Scientist: An exposed phenylalanine near the end of a helix marks this site on a bacterial abortive infection protein-like C-terminal domain. The target sequence is: MEKLKELIQQYHRWQGLKDYVEKIEYFKTFDFPSAIGNAKALIESICKTILDEQKTYEYKTNDSVNKLVTETIKTLNINLTNGVATFGSGLITASQNLGELRNRIDTSSHGQSLLTSKDNQIEELTAYFLISSVELIACFLIKYYEIEHPRKQQEKEILFTDFEDFNLYLDTEYGNANIAGLFYATSETLFLIDKIAYQTKYQEYLGSQNETN

The starting antibody Fv is: VH: DVQLQESGPSLVKPSQTLSLTCSVTGDSITLYAWSWIRKFPGNRLEYMGYVLIDGSTNYNPSLKSRISITRDTSKNQYYLDLNSVTTEDTATYYCANGSGEYWGQGTLVTVSA VL: DIVLTQSPATLSVTPGNSVSLSCRASQSISFLFHWYQQKSHESPRLLIKYKDERVSGIPSRFRGRGRGTRFRLSINSVETEDFGMYFCQQLSVDPSTFGGGTKLEIK

Predicted structure:
């Protein structure tokens, strides 16, 4: 789960997931039911963190992992094209299979053994793919959330109307942005797309105004 | 419930091979790593080794090449072979899953001429 | 090998009092650390797995904590069924090793 470990290190918000990742990596070779349980808990923790911070859905203690993923995808307002819609549908399906596999393993521990060694090999392979899918789901949710919701200290609240002279400068200097045949003011486009770049350009603008005088 | 039962001889002569079987019921042995642990007179516990879910093994270096742990997934059993035993191998032998959540009852094996 | 040193070797306690058992590792270990209870003529019973996770059915008076090289098992309000041997185990570095044990006995 190396990609997920990198994301956890990169974003302080997610560093509490480290224990889940360590347990999953250990249990996949030592205790497969525990690997699945920690994989499920990892996804639930990500979803609950996003849902709590966005305050969009009040999850219940008996909500399935599939329900939590579904509500989290809605909360992130992921507008899906054909390919992305298929991928999002696959994430929801993978999360449902994770929940169902955990229930099946729990039922088998009540005195029913798994089938022959051939069937055991197929189940092992299926569970391996489910653990890999968990990393994919986790990385997608974390990365998407962090792109849309960076830390508050890095994203300072500014009002577009507070910079009227600078907005005029940007629009005069760079003209309009053309996005899919629609024209937008460069100042407004930059403000909406990349506020950090907007603020950087503002500081450059302030410097150039002082030097001209 | 997962249950483990050791079986094998209670008396083994020096230089012979100690062979034990652990029979597992209640779940498939393919879902866990499995280990052998022994308790010497005087309450010292020694972890002997384990077999992983994928069938690979890891052995305590103190047992060198004397130890072998194998499994038969069709019988839901795994095995300990300890070669060239001496009186110092007299102990109670336990089978357990890798996490130590499930243990057998233990079997006393005495190595004596 | 990682040496686990348990202290005290024997701990005498009156039922109702609380105790803490110590296990010290010769080098830093991960979360792969367990506590067991073993009564006479019984197999070891896992109490606390992975430093601080109580096994299902273990009373809440048992609590594990620690990190690095220092680990403790706390028993709040000791009951008569709690007397026996306690072992720590590390699985962080192969080969796995056990502590020498602490005997908990009635005062």
């Amino acid at each position: 789960m190396e990609k997920l470990k990198e994301l956890i290190q990169q974003y302080h918000r997610w560093q509490g997931l480290k224990d889940y990742v360590e347990k999953i990596e250990y249990f996949k070779t030592f205790d497969f039911p525990s690997a699945i349980g920690n994989a499920k808990a990892l996804i639930e923790s990500i979803c609950k963190t996003i849902l709590d911070e966005q305050k969009t859905y009040e999850y219940k203690t008996n909500d399935s992992v599939n329900k939590l993923v579904t509500e989290t995808i809605k909360t992130l307002n992921i507008n899906l094209t054909n390919g992305v819609a298929t991928f999002g549908s696959g994430l929801i399906t993978a999360s449902q299979n994770l929940g169902e596999l955990r229930n099946r393993i729990d039922t088998s521990s009540h005195g029913q053994s798994l089938l022959t060694s051939k069937d055991n090999q197929i189940e092992e392979l299926t569970a391996y793919f489910l653990i890999s899918s968990v990393e994919l789901i986790a990385c997608f949710l974390i990365k998407y959330y962090e792109i849309e919701h960076p830390r508050k200290q890095q994203e300072k609240e500014i009002l577009f109307t507070d910079f009227e002279d600078f907005n005029l400068y940007l629009d005069t200097e760079y003209g309009n942005a053309n996005i899919a045949g629609l024209f937008y003011a460069t100042s407004e486009t930059l403000f909406l797309i990349d506020k950090i770049a907007y603020q950087t350009k503002y500081q450059e603008y302030l410097g150039s105004q002082n030097e001209t005088n | 419930d997962v249950q483990l039962q050791e079986s094998g001889p209670s008396l083994v002569k020096p230089s012979q091979t100690l062979s034990l079987t652990c029979s597992v019921t209640g779940d498939s042995i393919t879902l866990y790593a499995w280990s052998w642990i022994r308790k010497f007179p005087g309450n010292r516990l020694e972890y002997m080794g384990y077999v992983l879910i994928d069938g690979s093994t890891n052995y305590n270096p103190s047992l060198k090449s004397r130890i072998s742990i194998t499994r038969d997934t069709s019988k839901n059993q795994y095995y300990l072979d300890l070669n060239s035993v001496t009186t110092e191998d007299t102990a109670t032998y336990y089978c357990a899953n890798g996490s130590g959540e499930y243990w057998g009852q233990g079997t006393l094996v005495t190595v004596s001429a | 090998d990682i040496v686990l040193t348990q202290s005290p070797a024997t701990l005498s306690v009156t039922p109702g009092n609380s105790v803490s058992l110590s296990c010290r590792a010769s080098q830093s270990i991960s979360f792969l650390f367990h506590w067991y209870q073993q009564k006479s003529h019984e197999s070891p019973r896992l109490l606390i797995k992975y430093k601080d996770e109580r096994v299902s059915g273990i009373p809440s008076r048992f609590r594990g904590r620690g990190r690095g090289t220092r680990f403790r098992l706390s028993i709040n309000s000791v009951e008569t069924e709690d007397f026996g041997m306690y072992f720590c185990q590390q699985l962080s570095v192969d080969p796995s090793t056990f502590g020498g044990g602490t005997k908990l006995e009635i005062k």

Colleague: That phenylalanine is F30, flanked by T29 and D31. H: and L: mark the antibody's heavy and light chains, residues without a prefix are the target's, and numbering is sequential along each chain. Every structure and outcome here comes from prediction, not from an assay. Each step is compared with the template, the best design so far.

Scientist: How would H:Y50I + L:L91S change the interaction?

Colleague: It is predicted to weaken it. H:Y50 rests against F30, while L:L91 only grazes Y26. The variant has no reliable pose, so losing the ring beside F30 is just a plausible cause.

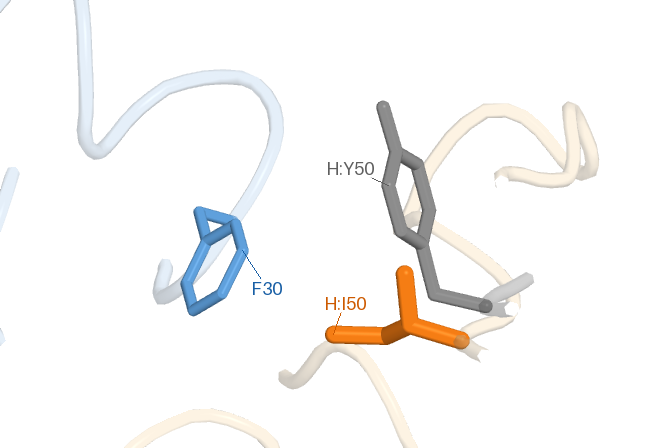
H:Y50I beside F30, with the old side chain gray, the new one orange and target residues blue. Dashes in these pictures mark polar contacts in a single prediction; the text counts only contacts that most of the models share.

Scientist: Should H:L52T + H:D54N be avoided?

Colleague: No, predicted binding improves, and this becomes the template. In CDR-H2, threonine keeps leucine's contacts with T29 and F30. H:N54 lightly touches T29, E124 and Y128, and removing a negative charge near E124 may help. Elsewhere, H:L31 slips off P33.

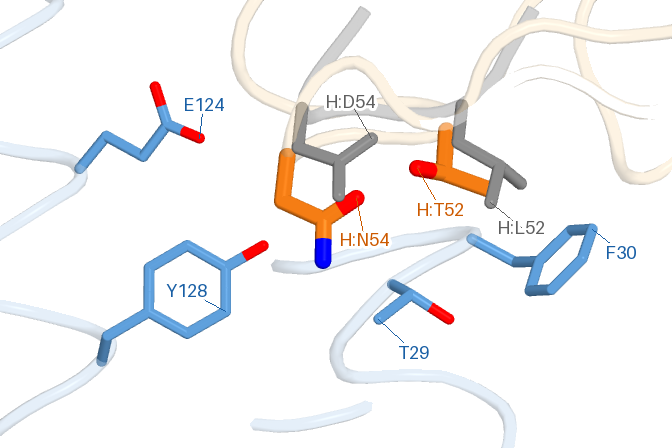
H:L52T + H:D54N with T29, F30, E124 and Y128.

Scientist: Would you keep H:D27N + H:S99T or drop it?

Colleague: Keep it as the new template; modelled binding improves. In CDR-H3, H:S99 only brushes D31, whereas H:T99 packs against Y26, perhaps helped by its extra methyl. H:N27 has no lasting contact. The pose shifts, and H:L31 trades packing on F32 for P33.

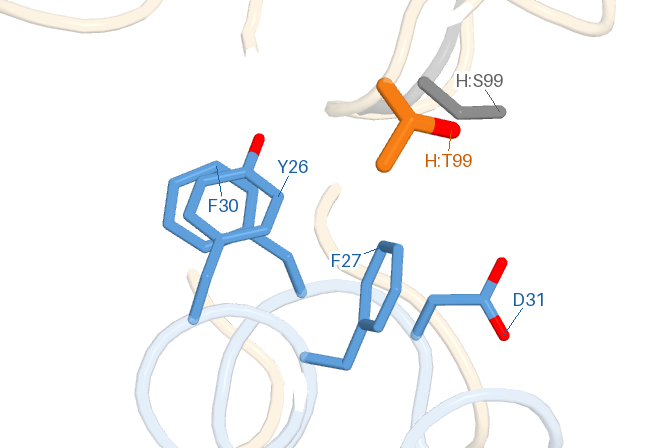
H:S99T with Y26, F27, F30 and D31.

Scientist: What would H:L31N + H:A33D do?

Colleague: It would sharply weaken predicted binding, leaving no dependable pose. In the template, these CDR-H1 residues form backbone hydrogen bonds with F32 and F30, respectively. H:A33 also lies against F30, where a carboxylate would probably be costly to bury.

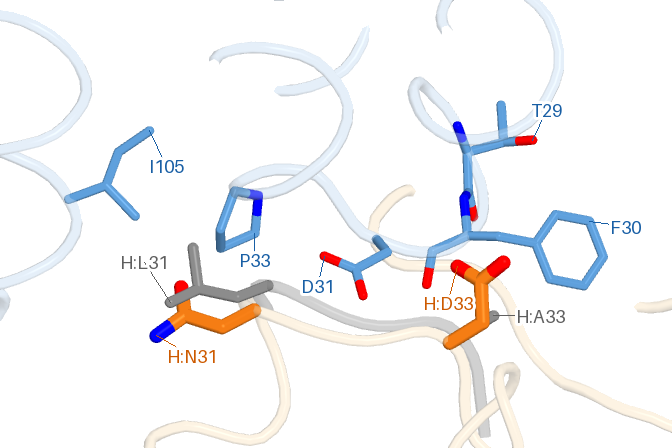
H:L31N + H:A33D overlaid on the template's pose, near F30, D31 and P33.

Scientist: Should we steer clear of H:G98Y + L:Y50W?

Colleague: Yes, computed binding drops steeply. H:Y98 gains a hydrogen bond to Y26 and packs against Y26 and F30, and L:W50 retains the F27 contact. But the pose moves: H:T99 leaves Y26, and L:F31 loses E22 and Y26. The added bulk may displace its neighbours.

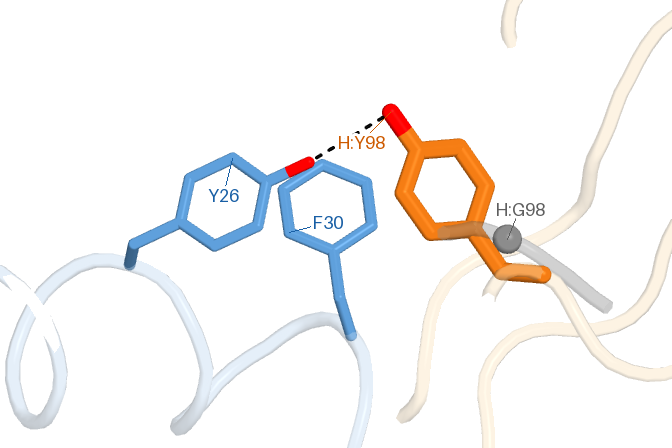
H:G98Y with Y26 and F30.

Scientist: Keep or drop H:L31N + H:Y32H?

Colleague: Drop it; predicted binding suffers. H:N31 keeps the backbone bond and hydrogen-bonds to N103, but gives up packing against P33 and I105. H:H32 stays on P33 and hydrogen-bonds to D31, while H:T99 loses Y26. The polar gains apparently don't repay the lost packing. This milder loss also points to H:A33D in the earlier pair.

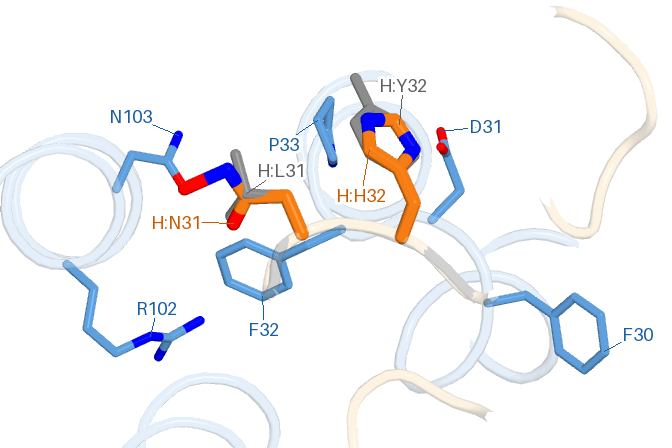
H:L31N + H:Y32H with D31, F32, P33 and N103.

Scientist: How would H:L31I + H:N58Y + H:G98A + L:F31W affect binding?

Colleague: It is predicted to strengthen it, and this becomes the template. H:I31 packs against F32 and P33, where leucine meets P33 and I105. H:A98 settles against F30, which glycine only skims, so a methyl may be enough there. L:W31 covers E22, K23, Y26 and F27, as phenylalanine does, and H:Y58 has no steady contact. No single mutation can claim the gain.

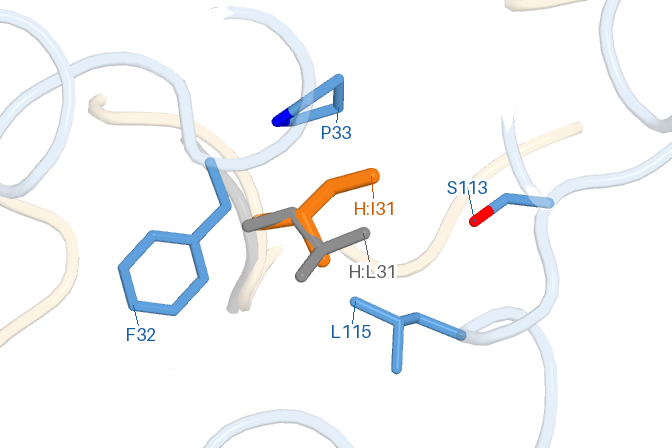
H:L31I with F32, P33, S113 and L115.

Scientist: Should H:I31F + H:Y32L + H:I53L + L:Y50K be avoided?

Colleague: Yes, modelled binding falls a long way. H:F31 keeps only its backbone bond, H:L32 loses P33, and H:L53 loses D31. L:K50 still meets F27 but brings a positive charge near K23. Thinner packing and repulsion could both contribute.

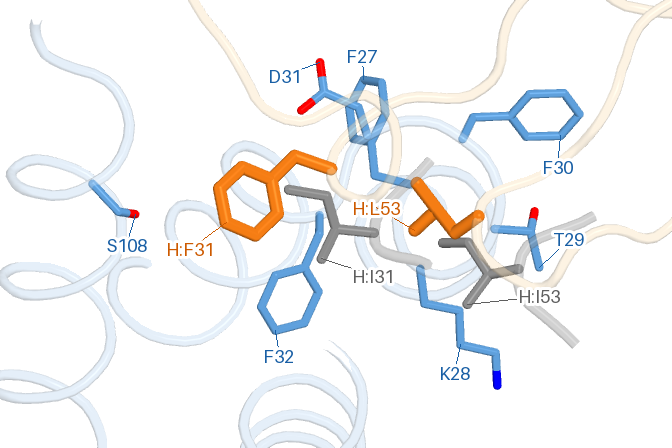
H:I53L + H:I31F with T29, F30, D31 and F32.

Scientist: Would you keep H:I53Y + L:D52I?

Colleague: Drop it; expected binding weakens. H:I53 makes a backbone hydrogen bond with T29 and packs along T29 through F32. Tyrosine bonds to the backbone of K28 instead and loses F30 and D31. Position L:52 has no steady contact either way, so the tyrosine is the likelier cause.

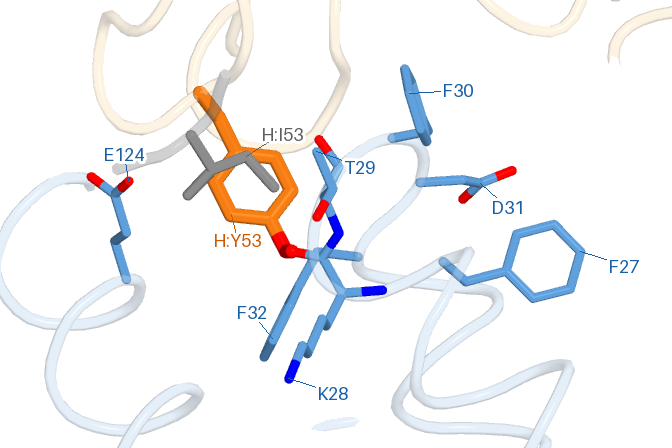
H:I53Y with K28, T29, F30 and F32.

Scientist: How would H:I31S + H:T99A alter the interaction?

Colleague: It would weaken it, by prediction. Serine keeps the backbone bond but stops packing against F32 and P33. H:A99 no longer reaches Y26, and H:A98 comes off F30. The smaller side chains seem to leave these surfaces uncovered.

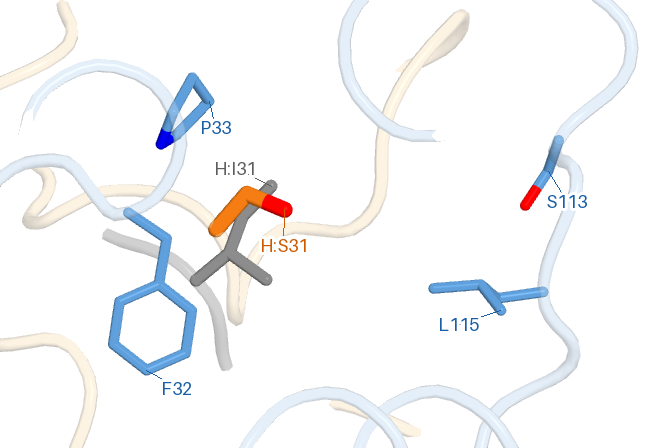
H:I31S with F32, P33, S113 and L115.

Scientist: Is H:I31V + H:A33H one to avoid?

Colleague: Yes, predicted binding plunges, and no convincing pose emerges. Valine only trims the isoleucine over F32 and P33. I suspect the histidine more, since it puts a ring where alanine sits close against F30.

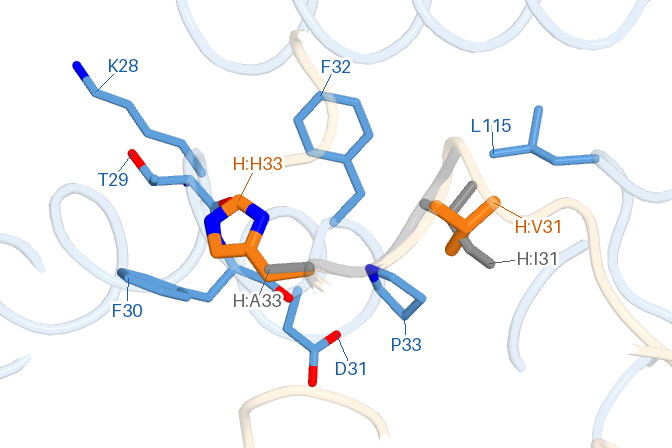
H:I31V + H:A33H overlaid on the template's pose, near F30, F32 and P33.

Scientist: Would you keep or drop H:N27D + H:I31R?

Colleague: Either way; computed binding barely shifts, so the template stays. H:D27 loses only a faint touch on S113. H:R31 loses packing on F32 and comes near the like-charged R102, yet retains the backbone bond and P33. Its long aliphatic stem may partly stand in for isoleucine.

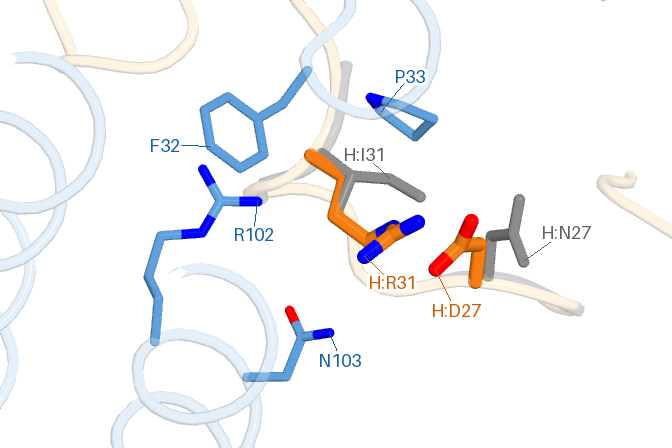
H:I31R + H:N27D with F32, P33, R102 and N103.

Scientist: What would H:G26S + H:A33L + H:I53D + H:T99S do to binding?

Colleague: It would greatly weaken it in the model, with no trustworthy pose. H:G26 merely brushes S113, but the other positions pack against F30 or Y26. Leucine may crowd F30, aspartate puts charge near D31, and serine removes a methyl beside Y26. Their effects can't be separated.

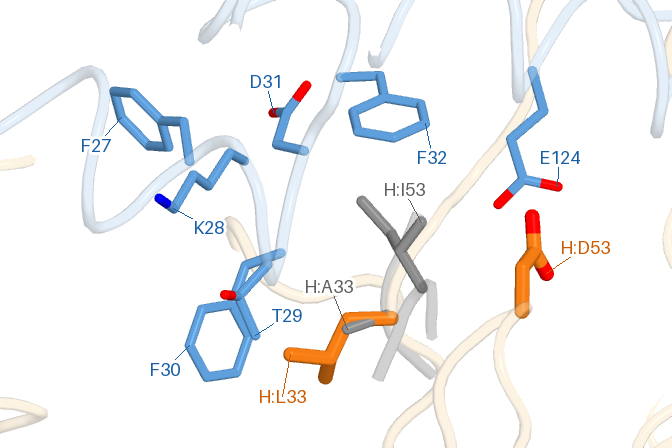
H:I53D + H:A33L overlaid on the template's pose, near T29, F30, D31 and F32.

Scientist: Should H:S28I + H:A33Y + H:T99R + H:E101D be avoided?

Colleague: Yes, predicted binding drops sharply, again without a reliable pose. H:S28 hardly reaches N120, and H:D101 preserves a negative charge that sits near D31 in the template. Tyrosine and arginine add considerable bulk beside F30 and Y26, which may prevent a close approach.

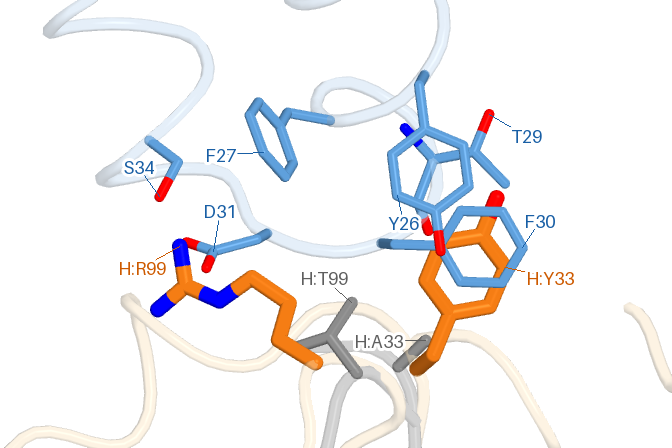
H:A33Y + H:T99R overlaid on the template's pose, near Y26, F30 and D31.

Scientist: Keep or drop H:N27Y + H:I31L?

Colleague: Either way; modelled binding is about the same, and the template is unchanged. Leucine reproduces isoleucine's backbone bond and its packing on F32 and P33. H:Y27 gains contact with L115, to no evident benefit.

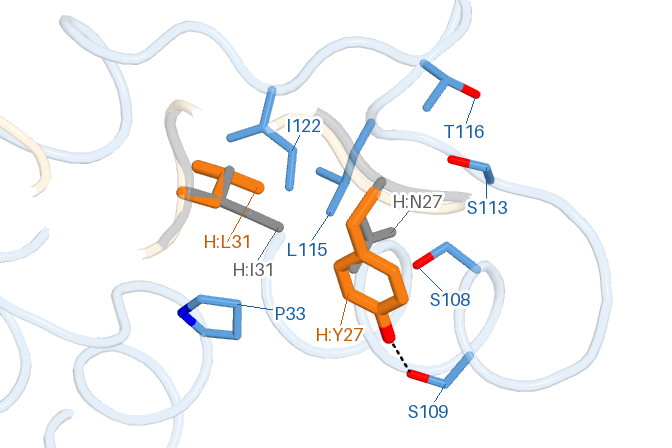
H:I31L + H:N27Y with P33, S113 and L115.

Scientist: How would H:N27D + H:I31L + H:T52L + L:W31F change the interaction?

Colleague: It is expected to weaken it. L:F31 loses F27 and H:L31 loses packing on F32, although H:L52 and H:T99 gain F30. The first two mutations each appear in a neutral variant, which casts suspicion on H:T52L or L:W31F.

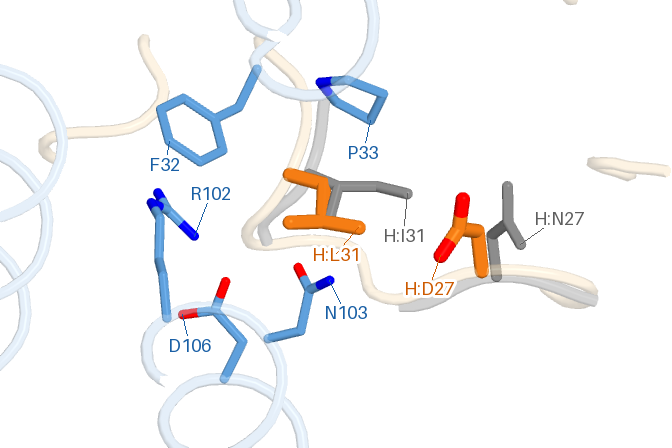
H:I31L + H:N27D with F32, P33, R102 and D106.

Scientist: Should H:N27D + H:I31R + H:T52I + H:I53T be avoided?

Colleague: Yes, predicted binding falls, although H:R31 forms a salt bridge with D106 and H:I52 reaches F30. The first two mutations are neutral together, implicating the CDR-H2 pair. H:T53 adds a hydrogen bond to the backbone of T29 but gives up F30, D31 and F32, probably a poor trade.

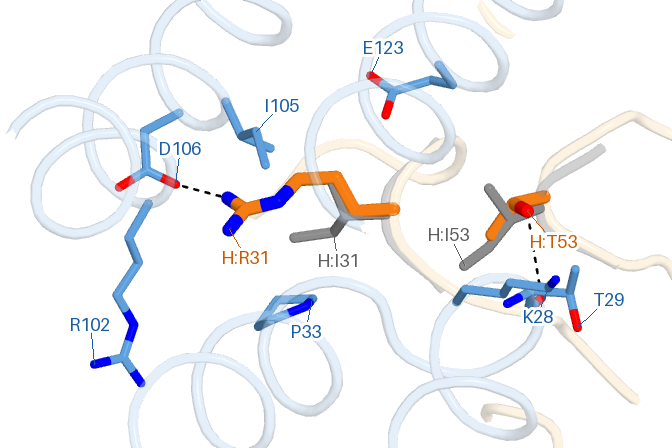
H:I31R + H:I53T with T29, P33, R102 and D106.

Scientist: Which design comes out best overall?

Colleague: The one carrying H:D27N + H:L31I + H:L52T + H:D54N + H:N58Y + H:G98A + H:S99T + L:F31W. Its predicted binding is far better than the start's, with moderate confidence in the interface. Its sequence is: VH: DVQLQESGPSLVKPSQTLSLTCSVTGNSITIYAWSWIRKFPGNRLEYMGYVTINGSTYYNPSLKSRISITRDTSKNQYYLDLNSVTTEDTATYYCANATGEYWGQGTLVTVSA VL: DIVLTQSPATLSVTPGNSVSLSCRASQSISWLFHWYQQKSHESPRLLIKYKDERVSGIPSRFRGRGRGTRFRLSINSVETEDFGMYFCQQLSVDPSTFGGGTKLEIK

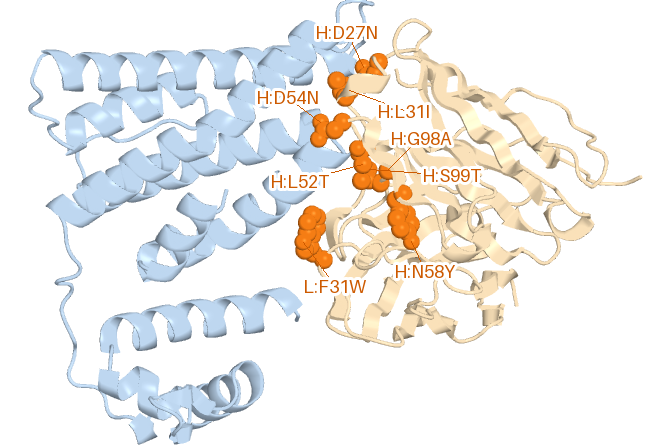
The final complex, with the target pale blue, the binder pale orange and side chains that differ from the start as orange spheres.

Scientist: So what does this target want from a binder?

Colleague: The predictions favor backbone hydrogen bonds from H:I53, H:A33 and H:I31 to T29, F30 and F32, surrounded by close packing. Around F30, they favor alanine at H:33 and H:98, tyrosine at H:50 and isoleucine at H:53, with threonine at H:52 against T29. P33 suits H:Y32 and a side chain at H:31 that packs against it: isoleucine, leucine or even arginine.

Along the helix, H:T99 and L:L32 meet Y26, L:Y50 meets F27, L:W31 spans both, and L:E53 forms a salt bridge with K23. Position H:27 appears tolerant.

The predictions disfavor bulk or charge at H:33, a large ring at H:98, small polar residues at H:31 and positive charge near K23, though each is inferred from combined mutations. New hydrogen bonds don't appear to make up for lost packing.